# Nanobody swaps against a YCII-related protein

The nanobody covered a largely nonpolar surface of a YCII-related domain-containing protein from Alphaproteobacteria: a helix face rich in alanine and methionine, a glycine-rich loop and neighbouring strands.

Target sequence: MAMKTFLALYMGSDTPMDPSSLSDETKTKGMAAWGQWMADHAAAVVDGGGPLGKTKKTGADGVSDIRNRVAGYVIVRAESHEAAAAMFENHPHFAIFPGDSVEIMERLPVPGQG

Starting nanobody: QVQLVESGGGLVQPGGSLRLSCAASGSIASIYVIGWYRQAPGKQRELVAHISNRGTTGYADSVKGRFTISRDNAKNTVYLQMNSLKPEDTAVYYCNELGGWIRDWLNGDGDGGRSWGQGTQVTVSS

Predicted complex (target, then binder):
Amino acid sequence: MAMKTFLALYMGSDTPMDPSSLSDETKTKGMAAWGQWMADHAAAVVDGGGPLGKTKKTGADGVSDIRNRVAGYVIVRAESHEAAAAMFENHPHFAIFPGDSVEIMERLPVPGQG
Amino acid sequence: QVQLVESGGGLVQPGGSLRLSCAASGSIASIYVIGWYRQAPGKQRELVAHISNRGTTGYADSVKGRFTISRDNAKNTVYLQMNSLKPEDTAVYYCNELGGWIRDWLNGDGDGGRSWGQGTQVTVSS
């Protein structure tokens, strides 16, 4: 069975969230739900991910500081793009924590590596 | 909070075997997924194997078939059995909660607490 690899990006809102503004109840529930998500999908996880920091953009006009809304990531395997996206339904990032969404993209095979 | 301590590293010849231990200071059943990671000098830390609180396992392609992760709830320990060792397996090995970075993030501003243990050195040398 051919499995595909997906990069999932935890997308934040336009305003970065300050974790210190979250109630103890929200933190406790969110951590438990996140841990449970990891356990439920342990067989599919390739890289447990992490938070992402500030963004520098290197372009034709040089290097600048910008802000995108990418707050973190995880890498998973699944049979299809639809299956990968379904893994993140009701994810604690946006269901409990004030995240916006999760964006899932296939890590395409590099041509000529075959 | 539960602490995880690595042990069992050493010097071994190519093709040899080692068994690493990840011992918990409290109930390991309270940790949803535990992963073994490794970091060679000058390289990024990489996940090599993990096991959930329900026994589901996963492995990096580079170690699949050679490494086996297991857990013993009675001993509060997760093991990494490493067989057919190669020079490229040389690294410091760490255990930690998979996805545990959310706990560090929630601990807030400037408290960059150390969530990683000291690790255990594995050296595979001919």
């Amino acid at each position: 069975m051919a499995m595909k690899t997906f990069l999932a990006l935890y997308m934040g809102s336009d305003t970065p969230m300050d974790p210190s503004s979250l109630s103890d109840e929200t933190k406790t529930k969110g951590m438990a739900a996140w841990g449970q998500w990891m356990a439920d999908h342990a067989a599919a996880v390739v890289d447990g991910g992490g938070p992402l920091g500030k963004t520098k953009k290197t372009g034709a006009d040089g290097v600048s500081d910008i802000r995108n809304r990418v707050a973190g990531y995880v890498i998973v395997r699944a049979e299809s793009h639809e299956a990968a996206a379904a893994m993140f339904e009701n994810h604690p990032h946006f269901a409990i924590f004030p995240g916006d969404s999760v964006e899932i993209m296939e890590r395409l095979p590099v041509p000529g590596q075959g | 909070q539960v602490q995880l301590v690595e042990s069992g590293g050493g010097l071994v010849q190519p093709g040899g075997s080692l068994r690493l231990s990840c011992a918990a200071s409290g109930s390991i059943a309270s940790i949803y997924v535990i992963g073994w990671y490794r970091q060679a000098p000058g390289k990024q830390r990489e996940l090599v194997a993990h096991i959930s609180n329900r026994g589901t396992t996963g492995y990096a392609d580079s170690v699949k078939g050679r490494f086996t992760i297991s857990r013993d709830n009675a001993k509060n320990t997760v093991y990494l059995q490493m067989n057919s060792l190669k020079p490229e397996d040389t690294a410091v090995y760490y255990c930690n909660e998979l996805g545990g970075w959310i706990r560090d993030w929630l601990n807030g501003d400037g408290d960059g607490g150390r969530s990683w243990g000291q690790g255990t050195q594995v050296t595979v040398s001919s």

All structures and outcomes here were predicted by a model, and none was checked by experiment. Numbering runs sequentially along each chain, without an antibody scheme. Every swap was made in the binder and judged against the parent, the best design up to that round.

## Round 1: Tyr32Ile and Tyr59Glu

Binder Tyr32, in CDR1, lay against Gly35, Gln36 and Ala39 of the target helix, while Tyr59, in CDR2, grazed target Arg77. With Ile and Glu in their places, the modelled interface deteriorated sharply. No reliable binding arrangement emerged. Isoleucine may cover this flat stretch less well than a ring, though either swap could have been responsible.

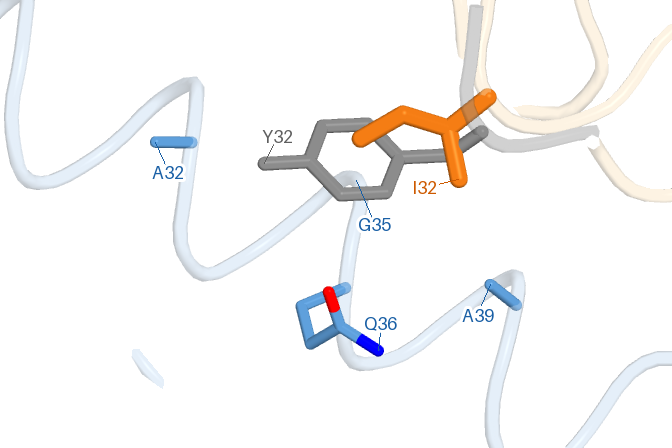
Tyr32Ile beside target Gly35, Gln36 and Ala39, with the old side chain gray, the new one orange and target residues blue. Here and below, any dashes link polar atoms that lie close in one sampled model; the text goes by what most predictions agree on, which may be fewer bonds.

## Round 2: Gly58Tyr and Leu98Ile

Gly58, in CDR2, had no consistent partner, and Leu98, in CDR3, met target Met38, Val45 and Gly48. The modelled interface improved, and the pair entered the parent. Tyr58 reached target Ala43 and Val46, Ile98 kept only Met38, and binder His50 gained a hydrogen bond to the target's Val45 backbone. Covering more nonpolar surface plausibly helped, but neither swap was tested alone.

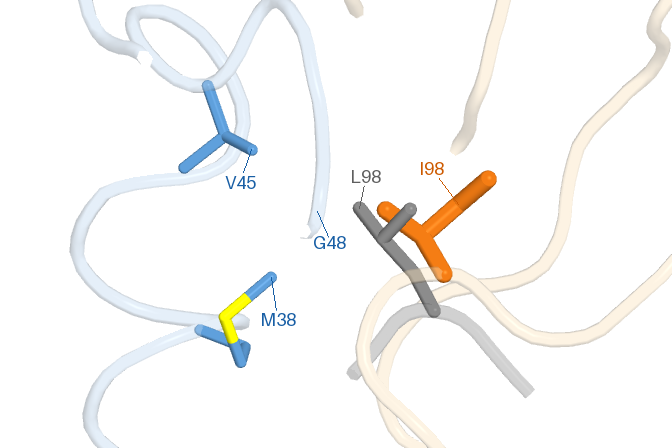
Leu98Ile near target Met38, Val45 and Gly48.

## Round 3: Arg103Gly

Arg103, in CDR3, rested on target Met31. Removing its side chain made no appreciable predicted difference, so the parent stayed. Gly103 only brushed the methionine, suggesting that the arginine's contact had contributed little.

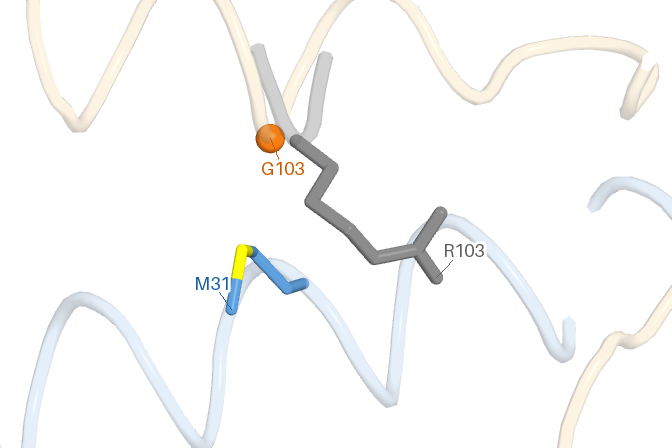
Arg103Gly beside target Met31.

## Round 4: Ile98Lys and Ile102Leu

Both residues sat in CDR3, Ile98 against target Met38 and Ile102 against target Trp34. These swaps were expected to hurt. Leu102 retained Trp34, but Lys98 left Met38 and hydrogen-bonded to the target backbone at Ala42 and Val45. Binder His50 lost its bond to Val45, and Thr56 lost target Ala42 and Ala43. The lysine may have disrupted CDR2 contacts while bringing charge into a nonpolar site.

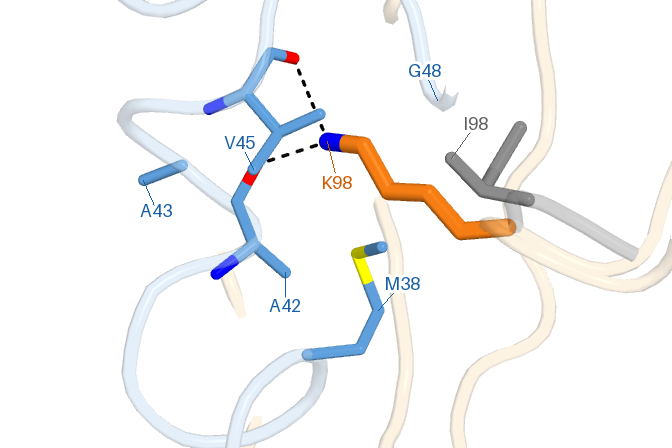
Ile98Lys among target Met38, Ala42, Ala43, Val45 and Gly48.

## Round 5: Asn53Ile and Leu106Val

Asn53, in CDR2, skimmed target Ala39. Leu106, in CDR3, touched target Met31 and Phe97 and made a backbone hydrogen bond to Lys27. The modelled interface held level, and neither swap was kept. Ile53 remained peripheral, Val106 touched the same three residues without the hydrogen bond, and binder Trp105 picked up target Leu22. The smaller aliphatic side chain seemed an adequate substitute at 106.

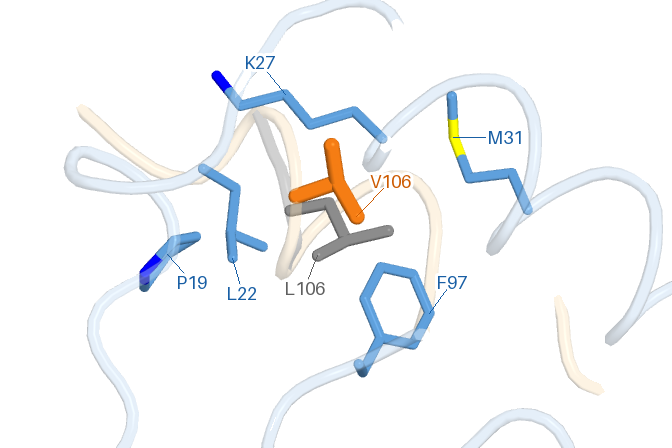
Leu106Val near target Lys27, Met31 and Phe97.

## Round 6: Ile102Asn, Trp105Ile and Leu106Phe

These CDR3 residues covered a hydrophobic patch on the target: Ile102 met Trp34, Trp105 met Met17, Pro19 and Pro51, and Leu106 met Met31, Phe97 and Lys27. A steep deterioration followed in the model, which could no longer place the binder with confidence. Polar asparagine beside Trp34 or a bulky ring at 106 might explain it, but the effects could not be separated.

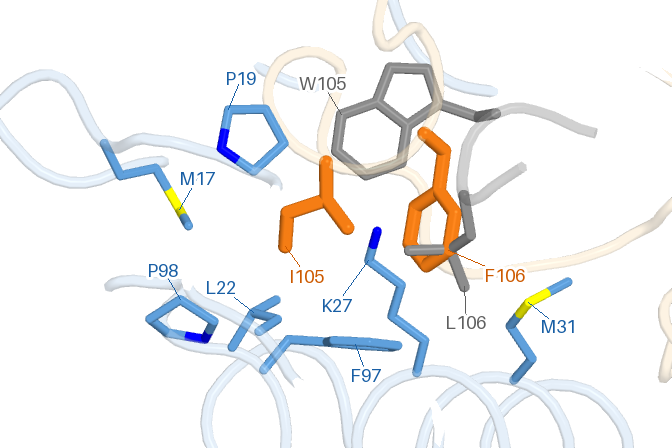
Leu106Phe and Trp105Ile near target Met17, Pro19, Lys27, Met31 and Phe97.

## Round 7: Leu106Ile

Leu106 lay against target Met31 and Phe97, its backbone bonded to Lys27. Its isomer improved the modelled interface and was carried forward. Ile106 touched Lys27 and Phe97 but gave up Met31 and the hydrogen bond, so the contacts did not explain the gain. Isoleucine, which branches nearer the backbone than leucine and is longer than valine, may simply have fitted better.

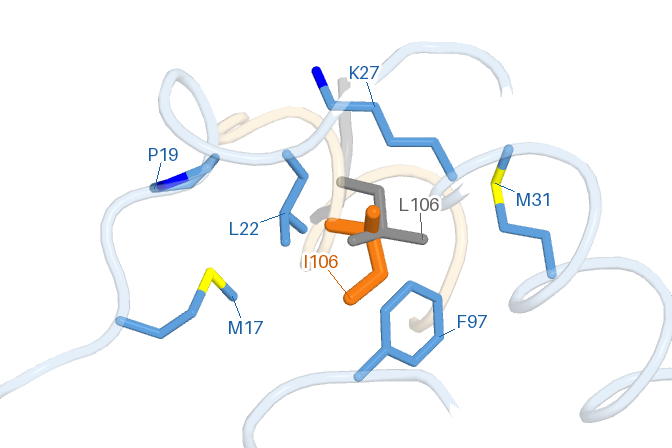
Leu106Ile beside target Lys27, Met31 and Phe97.

## Round 8: Tyr32Trp, Ser52Gln and Tyr58Gln

Tyr32 covered target Gly35, Gln36 and Ala39; Ser52, in CDR2, also met Ala39; and Tyr58 touched target Val46. Together the swaps were expected to hurt severely, and the predicted docking became unreliable. Larger side chains at 32 and 52 may have crowded the helix, while glutamine at 58 offered less nonpolar surface.

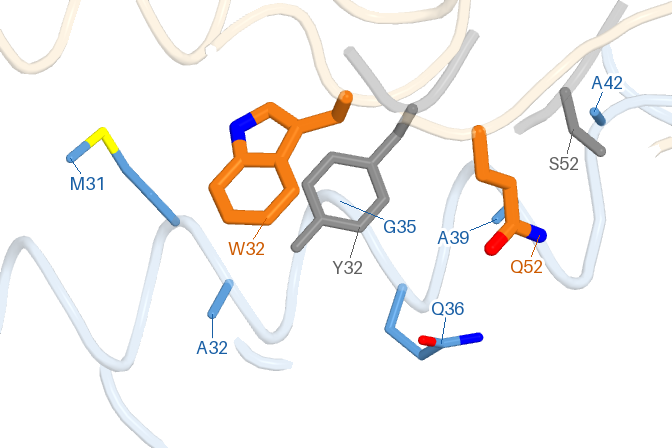
Tyr32Trp and Ser52Gln along target Gly35, Gln36, Ala39 and Ala42.

## Round 9: Ile98Val, Trp101Tyr and Ile106Trp

Ile98 now only grazed target Met38 and Gly48. Trp101, in CDR3, lay over target Tyr10, Gly49, Gly50 and Pro51, hydrogen-bonding to the Gly48 and Gly49 backbone, and Ile106 met target Lys27 and Phe97. The modelled interface deteriorated. Val98 behaved like isoleucine, Tyr101 lost Tyr10 and the Gly49 bond, and Trp106 touched target Leu22, Phe97 and Pro98. Either aromatic replacement could have been costly.

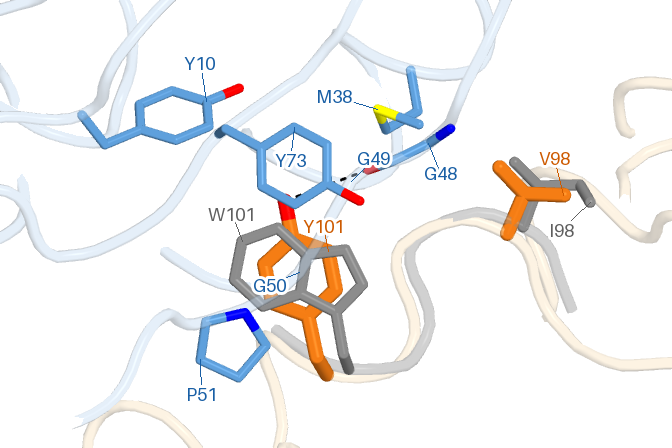
Trp101Tyr and Ile98Val near target Tyr10, Met38 and Gly48 to Pro51.

## Round 10: Ile106Trp

Ile106, the neighbour of target Lys27 and Phe97, was next replaced on its own. Tryptophan was expected to hurt here. It touched more of the target (Met17, Leu22, Trp34, Phe97 and Pro98), but its bulk may have strained the fit. This swap could therefore account for the previous round's loss, leaving the cost of Trp101Tyr uncertain.

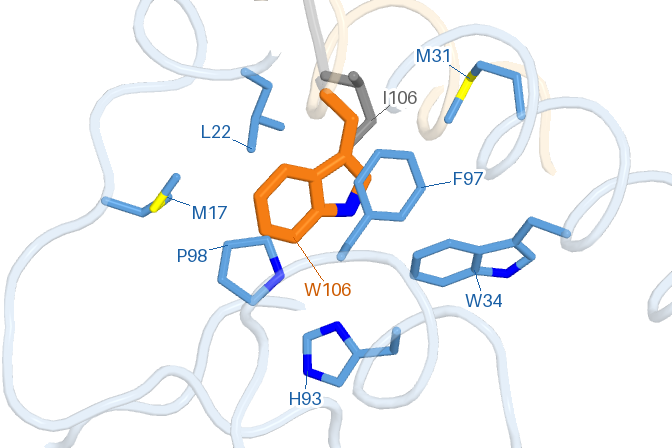
Ile106Trp among target Met17, Leu22, Trp34, Phe97 and Pro98.

## Round 11: Ser52Arg and Trp105Tyr

Ser52 sat against target Ala39, and Trp105 against target Trp34, Pro51 and Ala71. The modelled interface deteriorated badly, leaving no trustworthy complex to inspect. A long, charged arginine probably had little room where serine met the helix, although a contribution from Tyr105 could not be excluded.

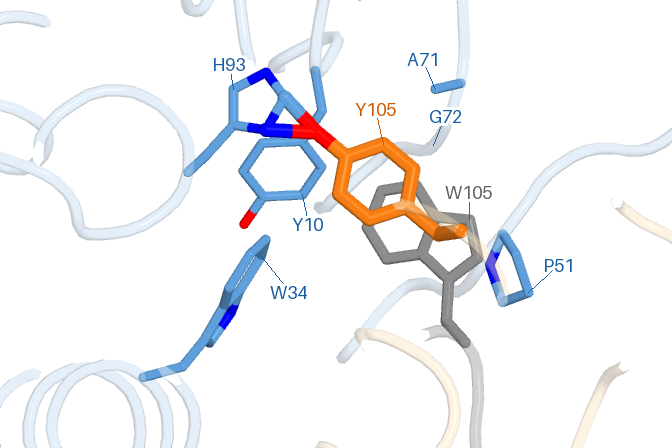
Trp105Tyr near target Trp34, Pro51 and Ala71.

## Round 12: Ile98Asp and Arg103Lys

Ile98 lightly contacted target Met38 and Gly48, and Arg103 leaned on target Met31. In the model, this pair hurt. Asp98 pressed against Met38, Lys103 retained Met31, and binder His50 lost its hydrogen bond to target Val45. Since position 103 had tolerated even glycine, the likelier cause was a carboxylate in nonpolar surroundings.

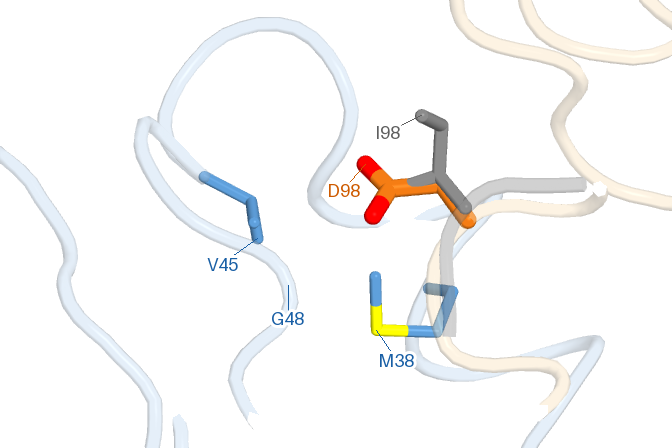
Ile98Asp beside target Met38, Val45 and Gly48.

## Round 13: Asn107Trp

Asn107, in CDR3, had marginal contacts with target Pro19, Lys27 and Met31. Tryptophan was expected neither to help nor to hurt, and was dropped. It settled against Lys27, and binder Ile102 gained Met31, but added bulk at this edge apparently offered little.

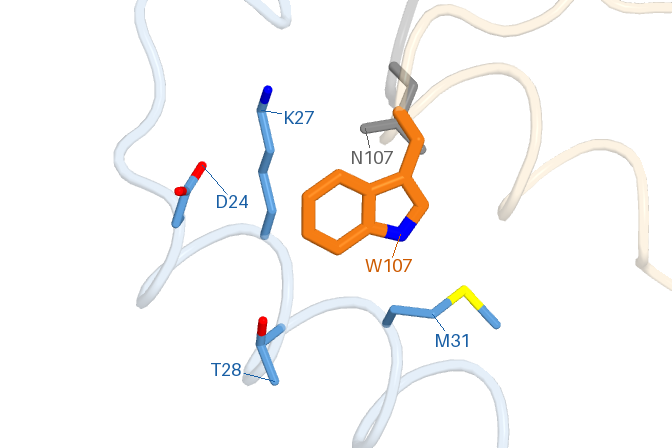
Asn107Trp near target Asp24, Lys27, Thr28 and Met31.

## Round 14: Thr56Ile, Arg103Lys and Trp105Ile

Thr56, in CDR2, touched target Ala42 and Ala43, Arg103 touched target Met31, and Trp105 spanned target Trp34, Pro51 and Ala71. The modelled interface improved, making this variant the parent. Ile56 and Lys103 kept their predecessors' partners, while Ile105 retained only Pro51. Binder Ile106 and Asn107 gained Met31, and Tyr58 reached target Arg77, which lost its salt bridge to binder Asp61. Isoleucine may suit the alanines better than threonine, and less bulk at 105 may have let CDR3 settle, but the credit could not be divided.

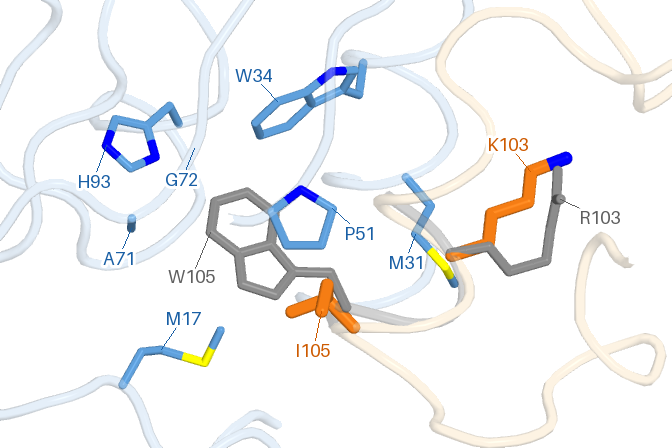
Trp105Ile and Arg103Lys near target Met31, Trp34, Pro51 and Ala71.

## Round 15: Tyr32Val and Ile102Phe

Tyr32 still covered target Gly35, Gln36 and Ala39, and Ile102 adjoined target Trp34. These swaps were expected to hurt greatly. Val32 lost Gln36, while Phe102 added target Met31. Further off, binder Ile56 lost target Ala42 and Tyr58 lost target Arg77, hinting that reduced helix coverage or the larger residue at 102 had shifted the binder.

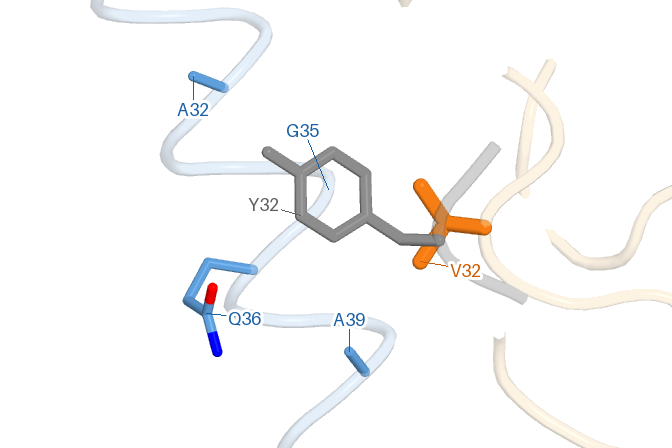
Tyr32Val beside target Gly35, Gln36 and Ala39.

## Round 16: Ser52Asn, Lys103Arg and Ile105Gly

Ser52, Lys103 and Ile105 met target Ala39, Met31 and Pro51, respectively. The modelled interface fared far worse, with no dependable placement of the binder. Arginine had been tolerated at 103, so suspicion fell on crowding at 52 or on glycine, which removes a nonpolar contact and can loosen a loop.

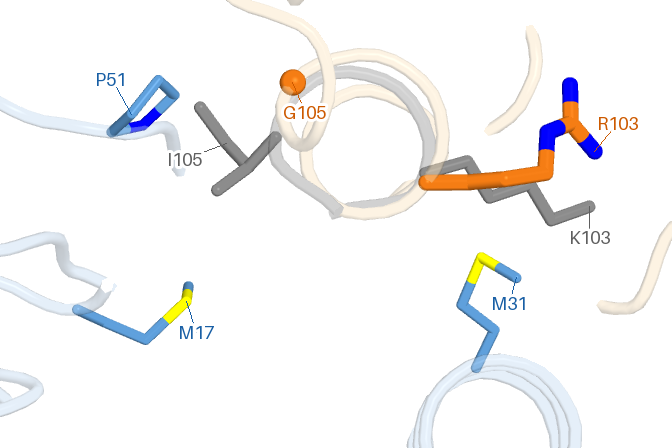
Lys103Arg and Ile105Gly, laid onto the parent's pose, near target Met17, Met31 and Pro51.

## Round 17: Arg54Pro and Gly99Ala

In this parent, Arg54 of CDR2 only brushed target Gln36 and Asp40, and Gly99 of CDR3 skimmed target Met38 and Gly48. The predicted deterioration was large, and the binder's position became uncertain. Both swaps restrict the backbone and may have distorted their loops; proline also removed a positive charge near Asp40.

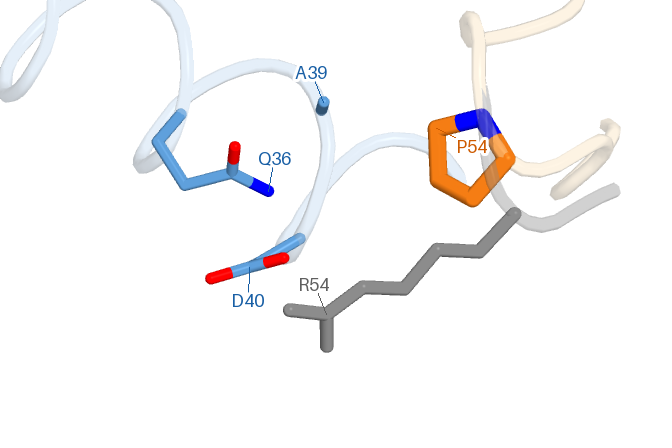
Arg54Pro near target Gln36, Ala39 and Asp40.

## Round 18: Thr57Asp and Ile98Val

Thr57, in CDR2, grazed target Ala43, and Ile98 contacted target Met38. The pair was expected to help and joined the parent. Asp57 and Val98 kept essentially the same contacts, which left the gain unexplained and attributable to either swap.

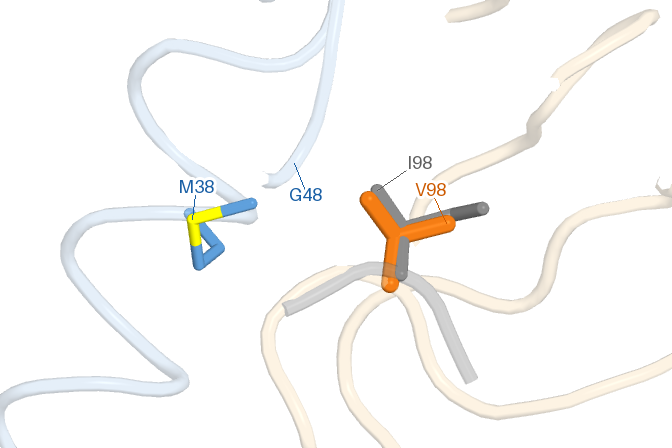
Ile98Val beside target Met38 and Gly48.

## Round 19: Val98Leu, Lys103Arg and Ile106Leu

Val98 touched target Met38, Lys103 touched Met31, and Ile106 touched Lys27, Met31 and Phe97. With the starting residues restored, the modelled interface deteriorated, so the parent stood. Leu98 regained target Val45 and Gly48, Arg103 stayed on Met31, and Leu106 recovered its backbone bond to Lys27. The loss despite these contacts was consistent with the preference for isoleucine at 106 in round 7.

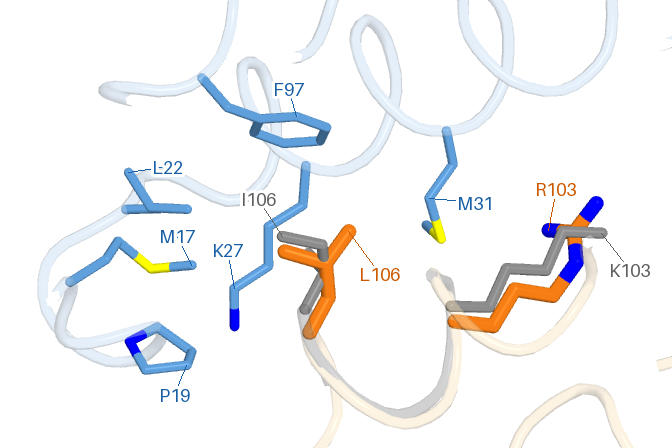
Ile106Leu and Lys103Arg near target Lys27, Met31 and Phe97.

## The resulting design

The best design came from round 18 and carried Thr56Ile, Thr57Asp, Gly58Tyr, Leu98Val, Arg103Lys, Trp105Ile and Leu106Ile. Its interface was confidently predicted and, in the model, far better than the starting one.

Resulting nanobody: QVQLVESGGGLVQPGGSLRLSCAASGSIASIYVIGWYRQAPGKQRELVAHISNRGIDYYADSVKGRFTISRDNAKNTVYLQMNSLKPEDTAVYYCNEVGGWIKDIINGDGDGGRSWGQGTQVTVSS

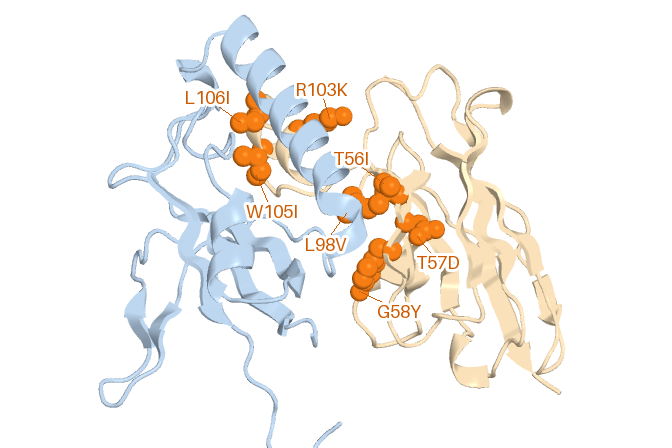
The whole complex, with the target pale blue, the binder pale orange and side chains that differ from the start as orange spheres.

## What the predictions favored for this target

Along the target helix, the predictions favored binder Tyr32 over Gly35, Gln36 and Ala39, and a small Ser52 against Ala39. Every variant altering either position did much worse, though always with other swaps present. Binder Val33 covered target Met38 and Ala39, His50 hydrogen-bonded to the target's Ala42 and Val45 backbone, and Arg54 formed a salt bridge with target Asp40. Nonpolar surface from Ile56 and Tyr58 extended coverage to target Ala42, Ala43 and Val46.

In CDR3, Trp101 appeared to anchor the binder on the target's glycine-rich loop through ring contacts and backbone hydrogen bonds. Around it, the predictions favored compact aliphatic residues: valine or isoleucine at 98 against target Met38, and isoleucine at 102 against Trp34, at 105 against Pro51, and at 106 against Lys27, Met31 and Phe97. Only the preference at 106 was isolated by single swaps, while positions 103 and 107 seemed permissive.

The predictions argued against tryptophan at 106 and, less directly, against charge at 98, larger residues at 52, and the pairing of proline at 54 with alanine at 99. Side chains that fitted this surface tended to do better than those that merely touched more of it.